The target was a bacterial 4a-hydroxytetrahydrobiopterin dehydratase, with this sequence: MWKEEDNRLKRTFKFNDFQEAFAFMTRVAFLAESHNHHPNWSNVYNTVIIELTTHDTGNLITEKDRKLAAAIDAI

The starting binder was a nanobody: EVQLQASGGGFVQPGGSLRLSCAASGATSGIYETGWFRQAPGKEREFVSAIVEVLGVEHYYADSVKGRFTISRDNSKNTVYLQMNSLRAEDTATYYCAWEGIGGSKPNYTYWGQGTQVTVSS

Here is the predicted structure of the unmutated complex.
């Protein structure tokens, strides 16, 4: 579930192991590059945390953030 | 399969308080996040609050409810609560709870409960 807090979209993803988390991150990286819109994110073992915001609007949530979030959900 | 029951809604005057409950039953293993969302007639569903338990316990609040709402969990009863204080007319909505868990070949699943109505009116 994408949470809206402090003008950011944030979602936590949990996997069975690191290999599944890393494969997911690789797919997200390809989507981010194709959208020319990149997340602030972190990974610890089986957990991936993704934050989306648009810096050139003063760190507000924009359609770019929502489109990338929807593409990530479709993986 | 997880089944979610949201309850505790009702009619309240501005400035009043309500406590919503989200009780879960069924196969609850792998669940790492519980959230509250709301939808007013003619509007999109919006995020309200969430509790996330993956790297410790974290609490999230939409900016519109920070300082007024508090999310908590009673693990002995598999129940998540939303304490809503200083209620305003704009808080009037159907409130839904949802759970997020690890799902097989997909990274996660979101399960939605039935909504409970909150009406704030003088």
């Amino acid at each position: 579930m994408w949470k809206e807090e402090d003008n950011r979209l944030k979602r936590t993803f949990k996997f069975n192991d690191f290999q599944e988390a890393f494969a997911f991150m690789t797919r997200v990286a390809f989507l981010a590059e194709s959208h020319n819109h990149h997340p602030n994110w972190s990974n610890v073992y089986n957990t991936v945390i993704i934050e989306l915001t648009t810096h050139d609007t003063g760190n507000l949530i924009t359609e770019k953030d929502r489109k990338l979030a929807a593409a990530i959900d479709a993986i | 399969e997880v089944q979610l029951q949201a309850s505790g809604g009702g009619f309240v005057q501005p400035g009043g308080s309500l406590r919503l409950s989200c009780a879960a039953s069924g196969a609850t293993s792998g669940i790492y996040e519980t959230g509250w969302f709301r939808q007013a007639p003619g509007k999109e569903r919006e995020f309200v609050s969430a509790i996330v338990e993956v790297l410790g316990v974290e609490h999230y609040y939409a900016d519109s409810v920070k300082g007024r709402f508090t999310i908590s969990r009673d693990n002995s009863k598999n129940t998540v609560y939303l304490q809503m204080n200083s209620l305003r007319a704009e808080d009037t909505a159907t409130y839904y709870c949802a759970w997020e868990g690890i799902g097989g070949s997909k990274p996660n699943y979101t399960y939605w409960g039935q909504g409970t109505q909150v009406t704030v009116s003088s």

The site took in the target's N-terminal residues, Met1 to Asp6, a strand running from Lys10 to Lys14, and nearby side chains including Phe15, Phe24, Val44 and Thr47. The nanobody met it with its framework and all three binding loops, CDR1, CDR2 and CDR3. Residues are numbered sequentially along each chain, without an antibody numbering scheme. All structures and binding effects described here were predicted by computation, not measured in a laboratory.

The first candidate changed the binder's glutamate 33 to glutamine, leucine 55 to alanine, glutamate 58 to arginine and glutamate 100 to tyrosine. Glu33 and Glu100 had packed against the target's Met1 and formed salt bridges with its Lys3 and Arg11, respectively. Leu55 had rested on the target's Val44, while Glu58 had no steady partner. The predicted outcome was a steep decline in binding, and the starting nanobody remained the working design. No reliable complex emerged. Removing acids that faced basic residues was a plausible cause, though no edit could be singled out.

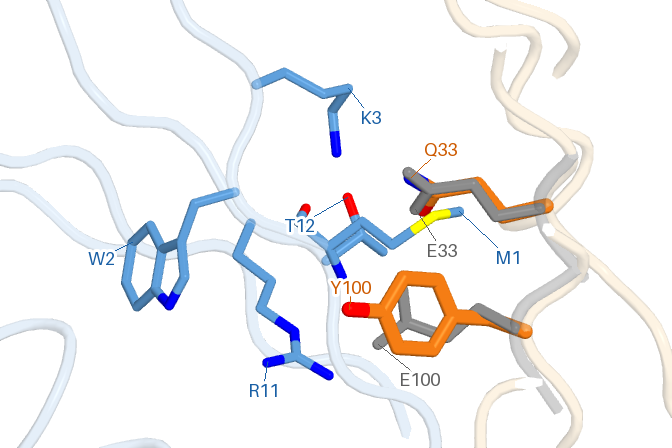
Glutamate 33 to glutamine and glutamate 100 to tyrosine, overlaid on the earlier pose near the target's Met1, Lys3 and Arg11, with old side chains gray, new ones orange and target residues blue. Here and below, any dashes link polar atoms that lie close in one sampled model; the text counts only contacts that most of the models share.

Next came valine 52 to histidine in CDR2 and alanine 98 to leucine in CDR3, replacing residues that touched the target's Thr12 and Met1, respectively. The binder ended up with far worse predicted binding and could not be placed with confidence. Both replacements were larger, so crowding may have been responsible.

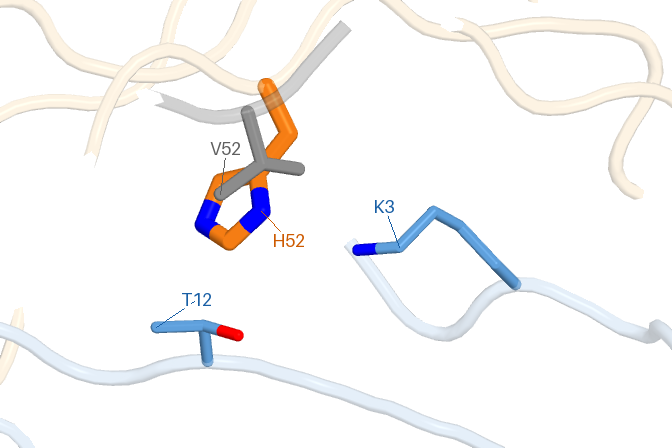
Valine 52 to histidine, beside the target's Lys3 and Thr12.

The edit asparagine 108 to aspartate altered a CDR3 residue that only grazed the target's Arg11 and Phe13. With it included, the binder was predicted to fall far short of the working design. Asp108 found no steady partner and the pose shifted. Among other changes, the binder's Glu58 paired with the target's Lys10, while Glu33 lost Met1 and Ala50 lost Lys3. The new charge apparently disturbed the wider fit, despite the nearby arginine.

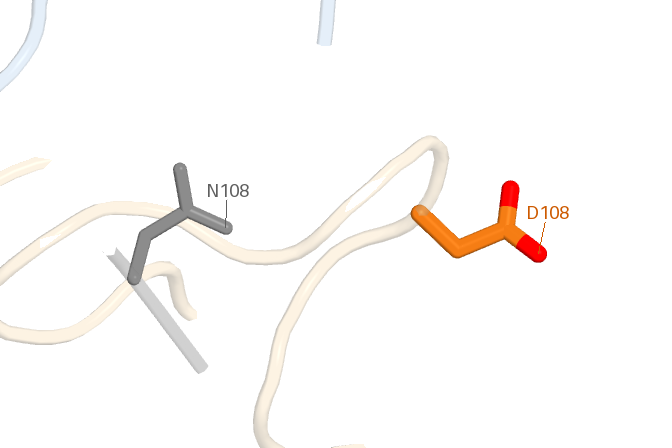
Asparagine 108 to aspartate, with the old binder overlaid on the new pose and no target residue close enough to draw.

Tyrosine 32 to tryptophan was combined with isoleucine 102 to phenylalanine. Tyr32, in CDR1, had lain against the target's Thr12 and Lys14 and hydrogen-bonded to the Thr12 backbone. Ile102, in CDR3, had touched Lys14 and Phe15. Predicted binding deteriorated sharply, and no dependable pose was found. Either larger side chain may have been too bulky to lie along the strand.

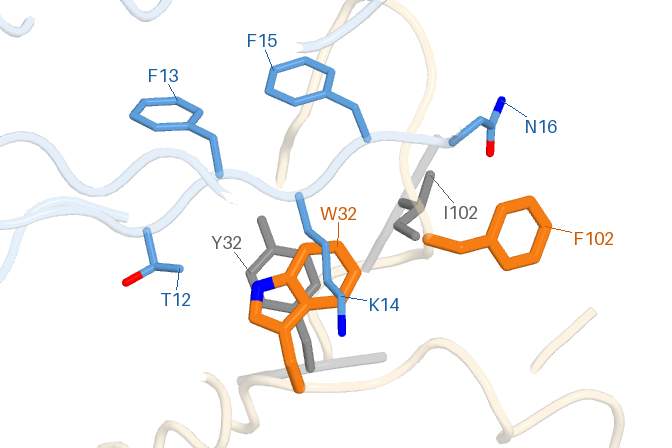
Tyrosine 32 to tryptophan and isoleucine 102 to phenylalanine, along the target's Thr12 to Asn16.

A single edit, lysine 106 to arginine, was made at a CDR3 position with no stable target contact. The predicted outcome was essentially no change, and the edit was not kept. Arginine preserved the positive charge and likewise found no lasting partner.

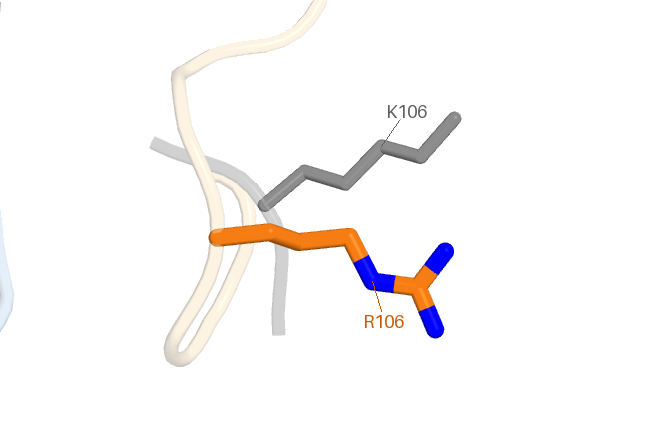
Lysine 106 to arginine, with no target residue close enough to draw.

Glutamate 33 to phenylalanine and alanine 50 to glycine both replaced neighbors of the target's Lys3. Glu33 had supplied a salt bridge to it, and Ala50 a small packing surface. This binder was expected to bind far worse, and its position on the target was uncertain. The lysine had probably lost both its countercharge and some support.

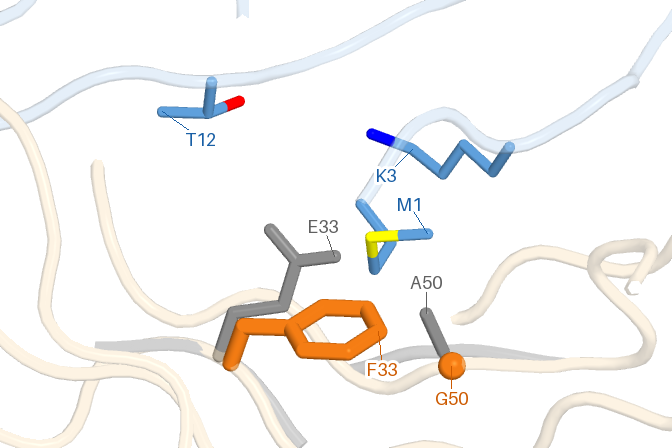
Glutamate 33 to phenylalanine and alanine 50 to glycine, near the target's Met1, Lys3 and Thr12.

Glycine 30 to asparagine in CDR1 and glutamate 58 to threonine in CDR2 changed residues that made no regular contact. With both present, modelled binding tracked the working design closely, and neither was carried forward. The new side chains also stayed clear of the target. The binder's Tyr60 lost a hydrogen bond to the target's Lys10, apparently at little cost.

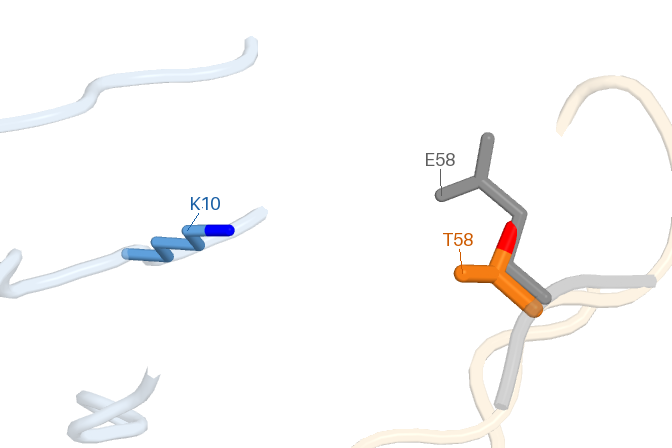
Glutamate 58 to threonine, with the target's Lys10.

Tyrosine 32 to tryptophan returned alongside glutamate 100 to tyrosine. Tyr32 had lain along the target's strand, and Glu100 had bonded to both its Arg11 and its Met1 backbone. Predicted binding fell steeply, with no trustworthy pose. Added bulk and a lost charge pair were both possible causes, but neither edit was tested alone.

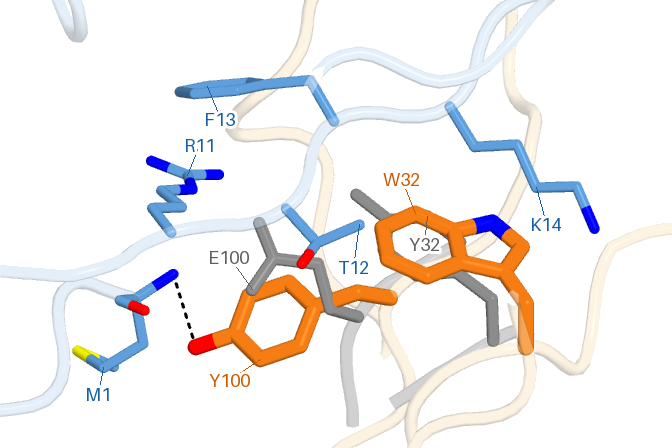
Tyrosine 32 to tryptophan and glutamate 100 to tyrosine, near the target's Met1 and Arg11 to Lys14.

The edit isoleucine 102 to proline replaced the side chain resting on the target's Lys14 and Phe15. The computed outcome was a large decline, and the complex could not be modelled convincingly. Proline restricts the backbone and lacks an amide hydrogen, so it may have kept CDR3 from following the target's surface.

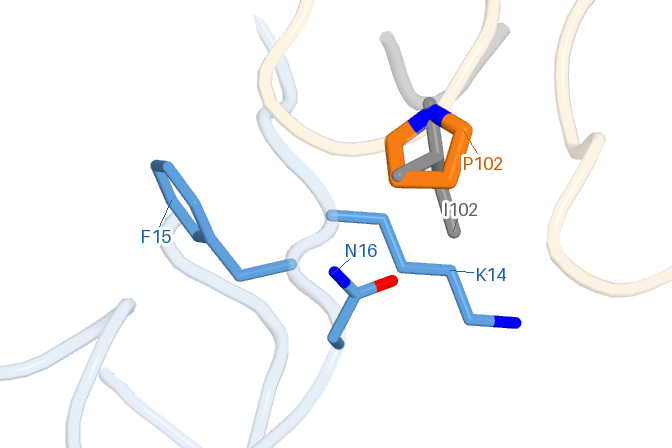
Isoleucine 102 to proline, beside the target's Lys14, Phe15 and Asn16.

Another candidate combined tyrosine 32 to phenylalanine with lysine 106 to arginine, asparagine 108 to glycine and tyrosine 109 to glutamate. Of the old residues, Tyr32 had bonded to the target's Thr12 backbone, Asn108 had brushed Arg11 and Phe13, and the others had no steady contacts. The binder ended up with better predicted binding and became the working design.

Phe32 gave up the hydrogen bond but packed against Thr12, Phe13 and Lys14. Arg106 bonded to the backbone of the target's Ile75, Gly108 only skimmed Arg11, and Glu109 stayed free. The binder's Gly103 formed backbone-to-backbone hydrogen bonds with the target's Lys14 and Asn16, while Ile102 reached Asn16 and Pro107 left Phe15. CDR3 may have settled more closely against the strand, although the credit could not be divided, and Arg106 alone had been neutral.

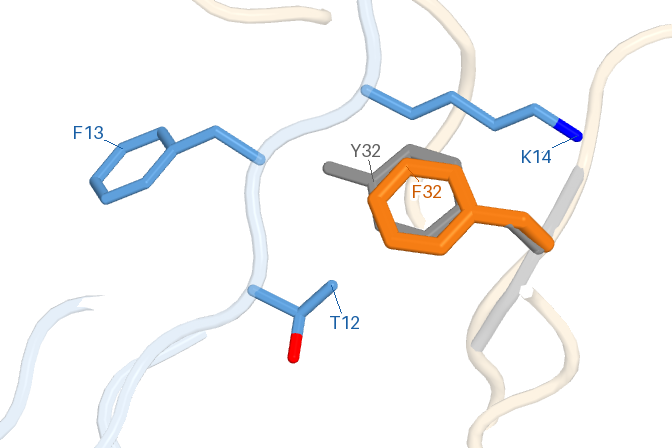
Tyrosine 32 to phenylalanine, against the target's Thr12, Phe13 and Lys14.

Glutamate 33 to glutamine was then paired with glycine 101 to asparagine. Glu33 had held the salt bridge to the target's Lys3, while Gly101, in CDR3, had no steady contact. With these edits, the binder was predicted to underperform the working design. Gln33 still touched Met1 and bonded to the Thr12 backbone, but the salt bridge was gone. Asn101 gained nothing, and CDR3 lost contacts with the target's Asn16 and Arg27. The missing charge, a less flexible loop or both could have been responsible.

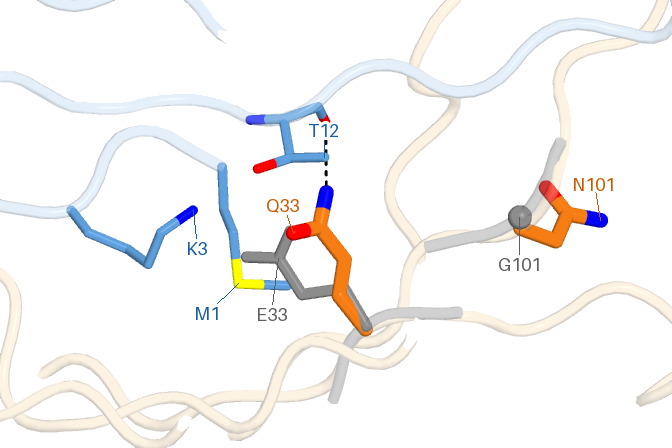
Glutamate 33 to glutamine and glycine 101 to asparagine, with the target's Met1, Lys3 and Thr12.

Serine 105 to glycine removed the side chain from a CDR3 residue whose backbone bonded to the target's Arg27. Predicted binding improved, and this became the working design. The Arg27 bond survived and the binder's Pro107 gained contact with the target's Asp73, although the bonds from Tyr60 to Lys10 and from Gly103 to Asn16 disappeared. Glycine's greater backbone freedom probably let the loop sit more comfortably against the helices.

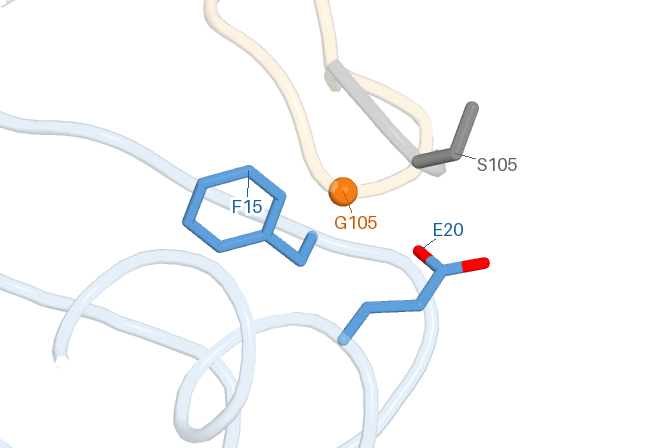
Serine 105 to glycine, near the target's Phe15 and Glu20.

The edits glutamate 53 to aspartate in CDR2 and glycine 101 to arginine in CDR3 were made where neither residue had a stable target partner. The predicted outcome was a decline. Neither replacement found a partner, and despite some new contacts elsewhere, the binder's Phe32 lost its packing against the target's Thr12, Phe13 and Lys14. As with asparagine, a side chain at position 101 may have disturbed the residues around it.

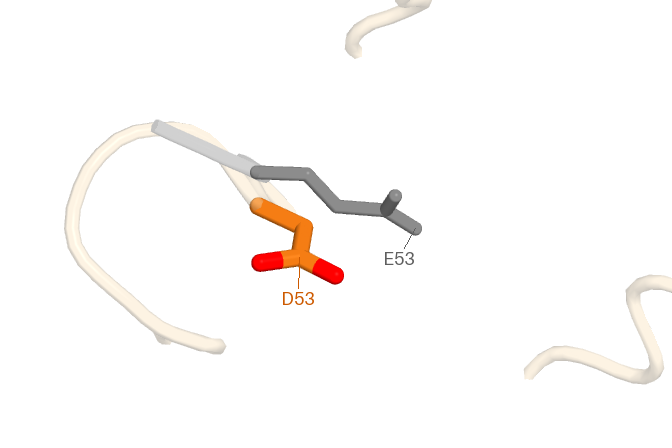
Glutamate 53 to aspartate, with no target residue close enough to draw.

Phenylalanine 32 to leucine, glutamate 33 to methionine, glycine 104 to glutamine and proline 107 to leucine came together. Phe32 had covered the target's strand, Glu33 had paired with Lys3, and Gly104 had lightly touched Phe15, Asn16 and Glu20. Pro107 had nestled among Phe13, Phe24, Asp73 and Ile75. The binder was predicted to bind far worse and had no credible pose. With a ring, a charge and the loop's geometry all altered, the cause remained unresolved.

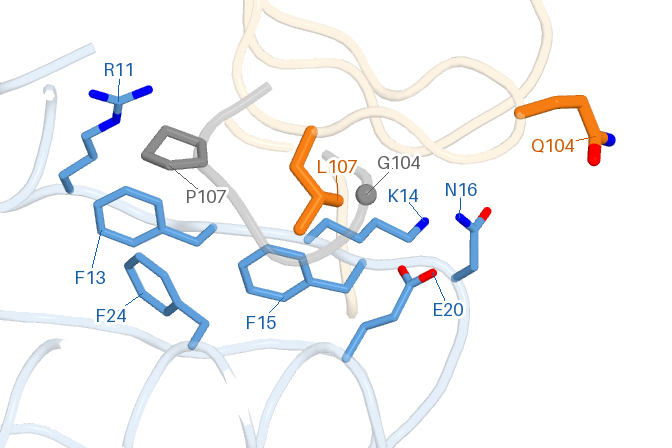
Proline 107 to leucine and glycine 104 to glutamine, overlaid on the earlier pose near the target's Phe13, Phe15, Glu20 and Phe24.

Glutamate 53 to aspartate was next combined with glutamate 58 to threonine, both at CDR2 positions without steady contacts. With this pair, the binder was expected to outbind the working design, which it replaced. Neither new residue engaged the target, and the binder's Ile102 lost its contact with Asn16, so the contacts did not explain the gain. The result did suggest that Arg101 had been the liability in the earlier pairing with Asp53.

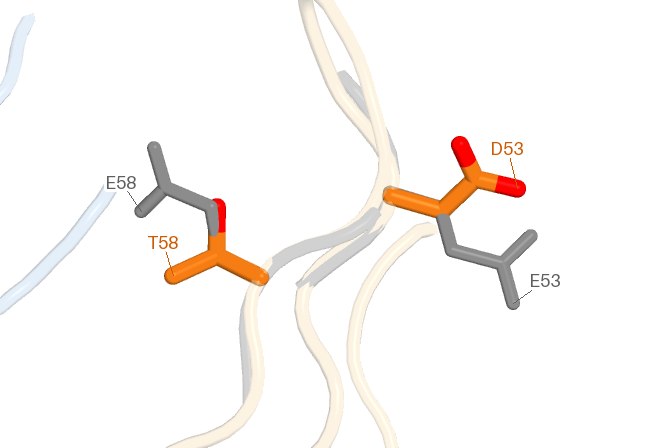
Glutamate 53 to aspartate and glutamate 58 to threonine, with no target residue close enough to draw.

A further candidate carried glutamate 33 to histidine, histidine 59 to arginine, glutamate 100 to alanine and proline 107 to leucine. The glutamates had paired with the target's Lys3 and Arg11, His59 had brushed Glu5, and Pro107 had sat against Phe13 and Phe24. Computed binding deteriorated greatly, leaving no reliable pose. Losing the salt bridges was again a likely contributor, though the other edits could have shared the blame.

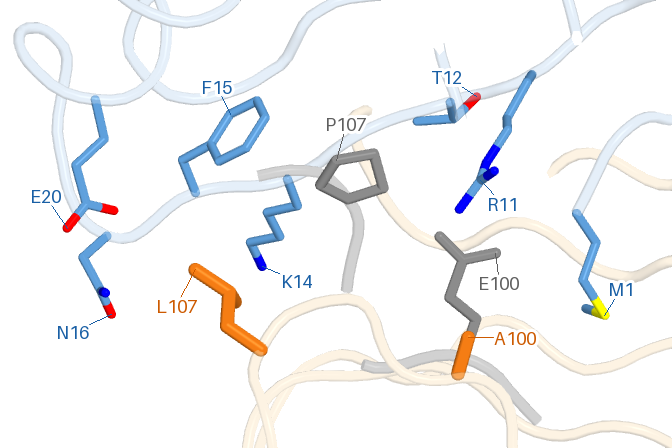
Proline 107 to leucine and glutamate 100 to alanine, overlaid on the earlier pose near the target's Met1, Arg11 and Phe15.

The edits leucine 55 to glutamate and proline 107 to tryptophan replaced the residues packing on the target's Val44 and on its Phe13, Phe24, Asp73 and Ile75, respectively. The predicted outcome was a decline, and both were dropped. Glu55 scarcely reached Val44, a nonpolar surface ill suited to a charge. Trp107 gained Phe15 but lost Ile75, while the binder's Phe32 left Phe13 and Gly103 lost its backbone bond to Lys14. The large ring may have pushed CDR3 away from the strand.

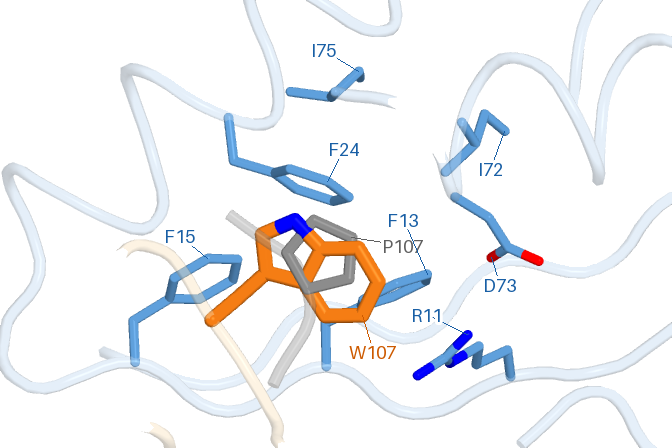
Proline 107 to tryptophan, among the target's Phe13, Phe15, Phe24, Asp73 and Ile75.

The best design overall carried Phe32, Asp53, Thr58, Gly105, Arg106, Gly108 and Glu109. It had a confidently modelled interface and was predicted to bind far better than the starting nanobody.

Its sequence was: EVQLQASGGGFVQPGGSLRLSCAASGATSGIFETGWFRQAPGKEREFVSAIVDVLGVTHYYADSVKGRFTISRDNSKNTVYLQMNSLRAEDTATYYCAWEGIGGGRPGETYWGQGTQVTVSS

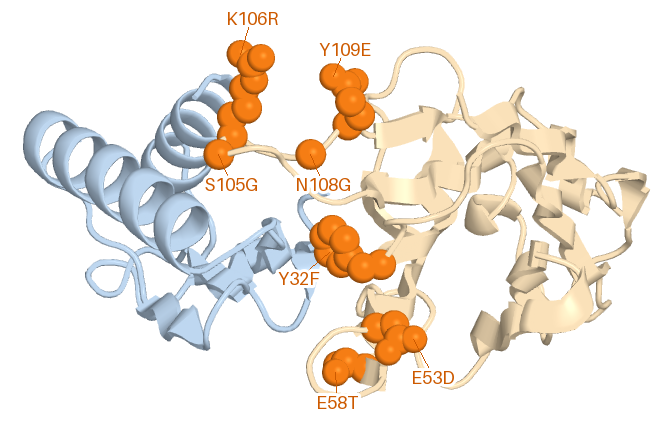
The final complex, with the target pale blue, the binder pale orange and side chains that differ from the start as orange spheres.

The predictions favored a binder that enclosed the target's N-terminus and supplied acids for its basic residues. The binder's Glu33 paired with Lys3 and Glu100 with Arg11, while Phe37, Ala98 and Thr110 helped surround Met1. Ala50 and Val52 fitted against Lys3, and the framework's Phe47, Tyr60, Tyr61 and Lys66 covered the stretch from Lys3 to Asp6.

Along the target's strand and neighboring surfaces, the predictions favored nonpolar side chains of moderate size: Phe32 over Thr12 to Lys14, Ile102 against Lys14 and Phe15, Leu55 on Val44, and Pro107 against Phe13 and Phe24. They also favored a glycine-rich CDR3, with backbone bonds from Gly103 to Lys14 and from Gly105 to Arg27.

The clearest things to avoid, each tested alone, were proline at binder position 102 and aspartate at 108. Every candidate that replaced Glu33, Glu100, Gly101 or Pro107, or put tryptophan at 32, also had poorer predicted binding, although those edits always came with others.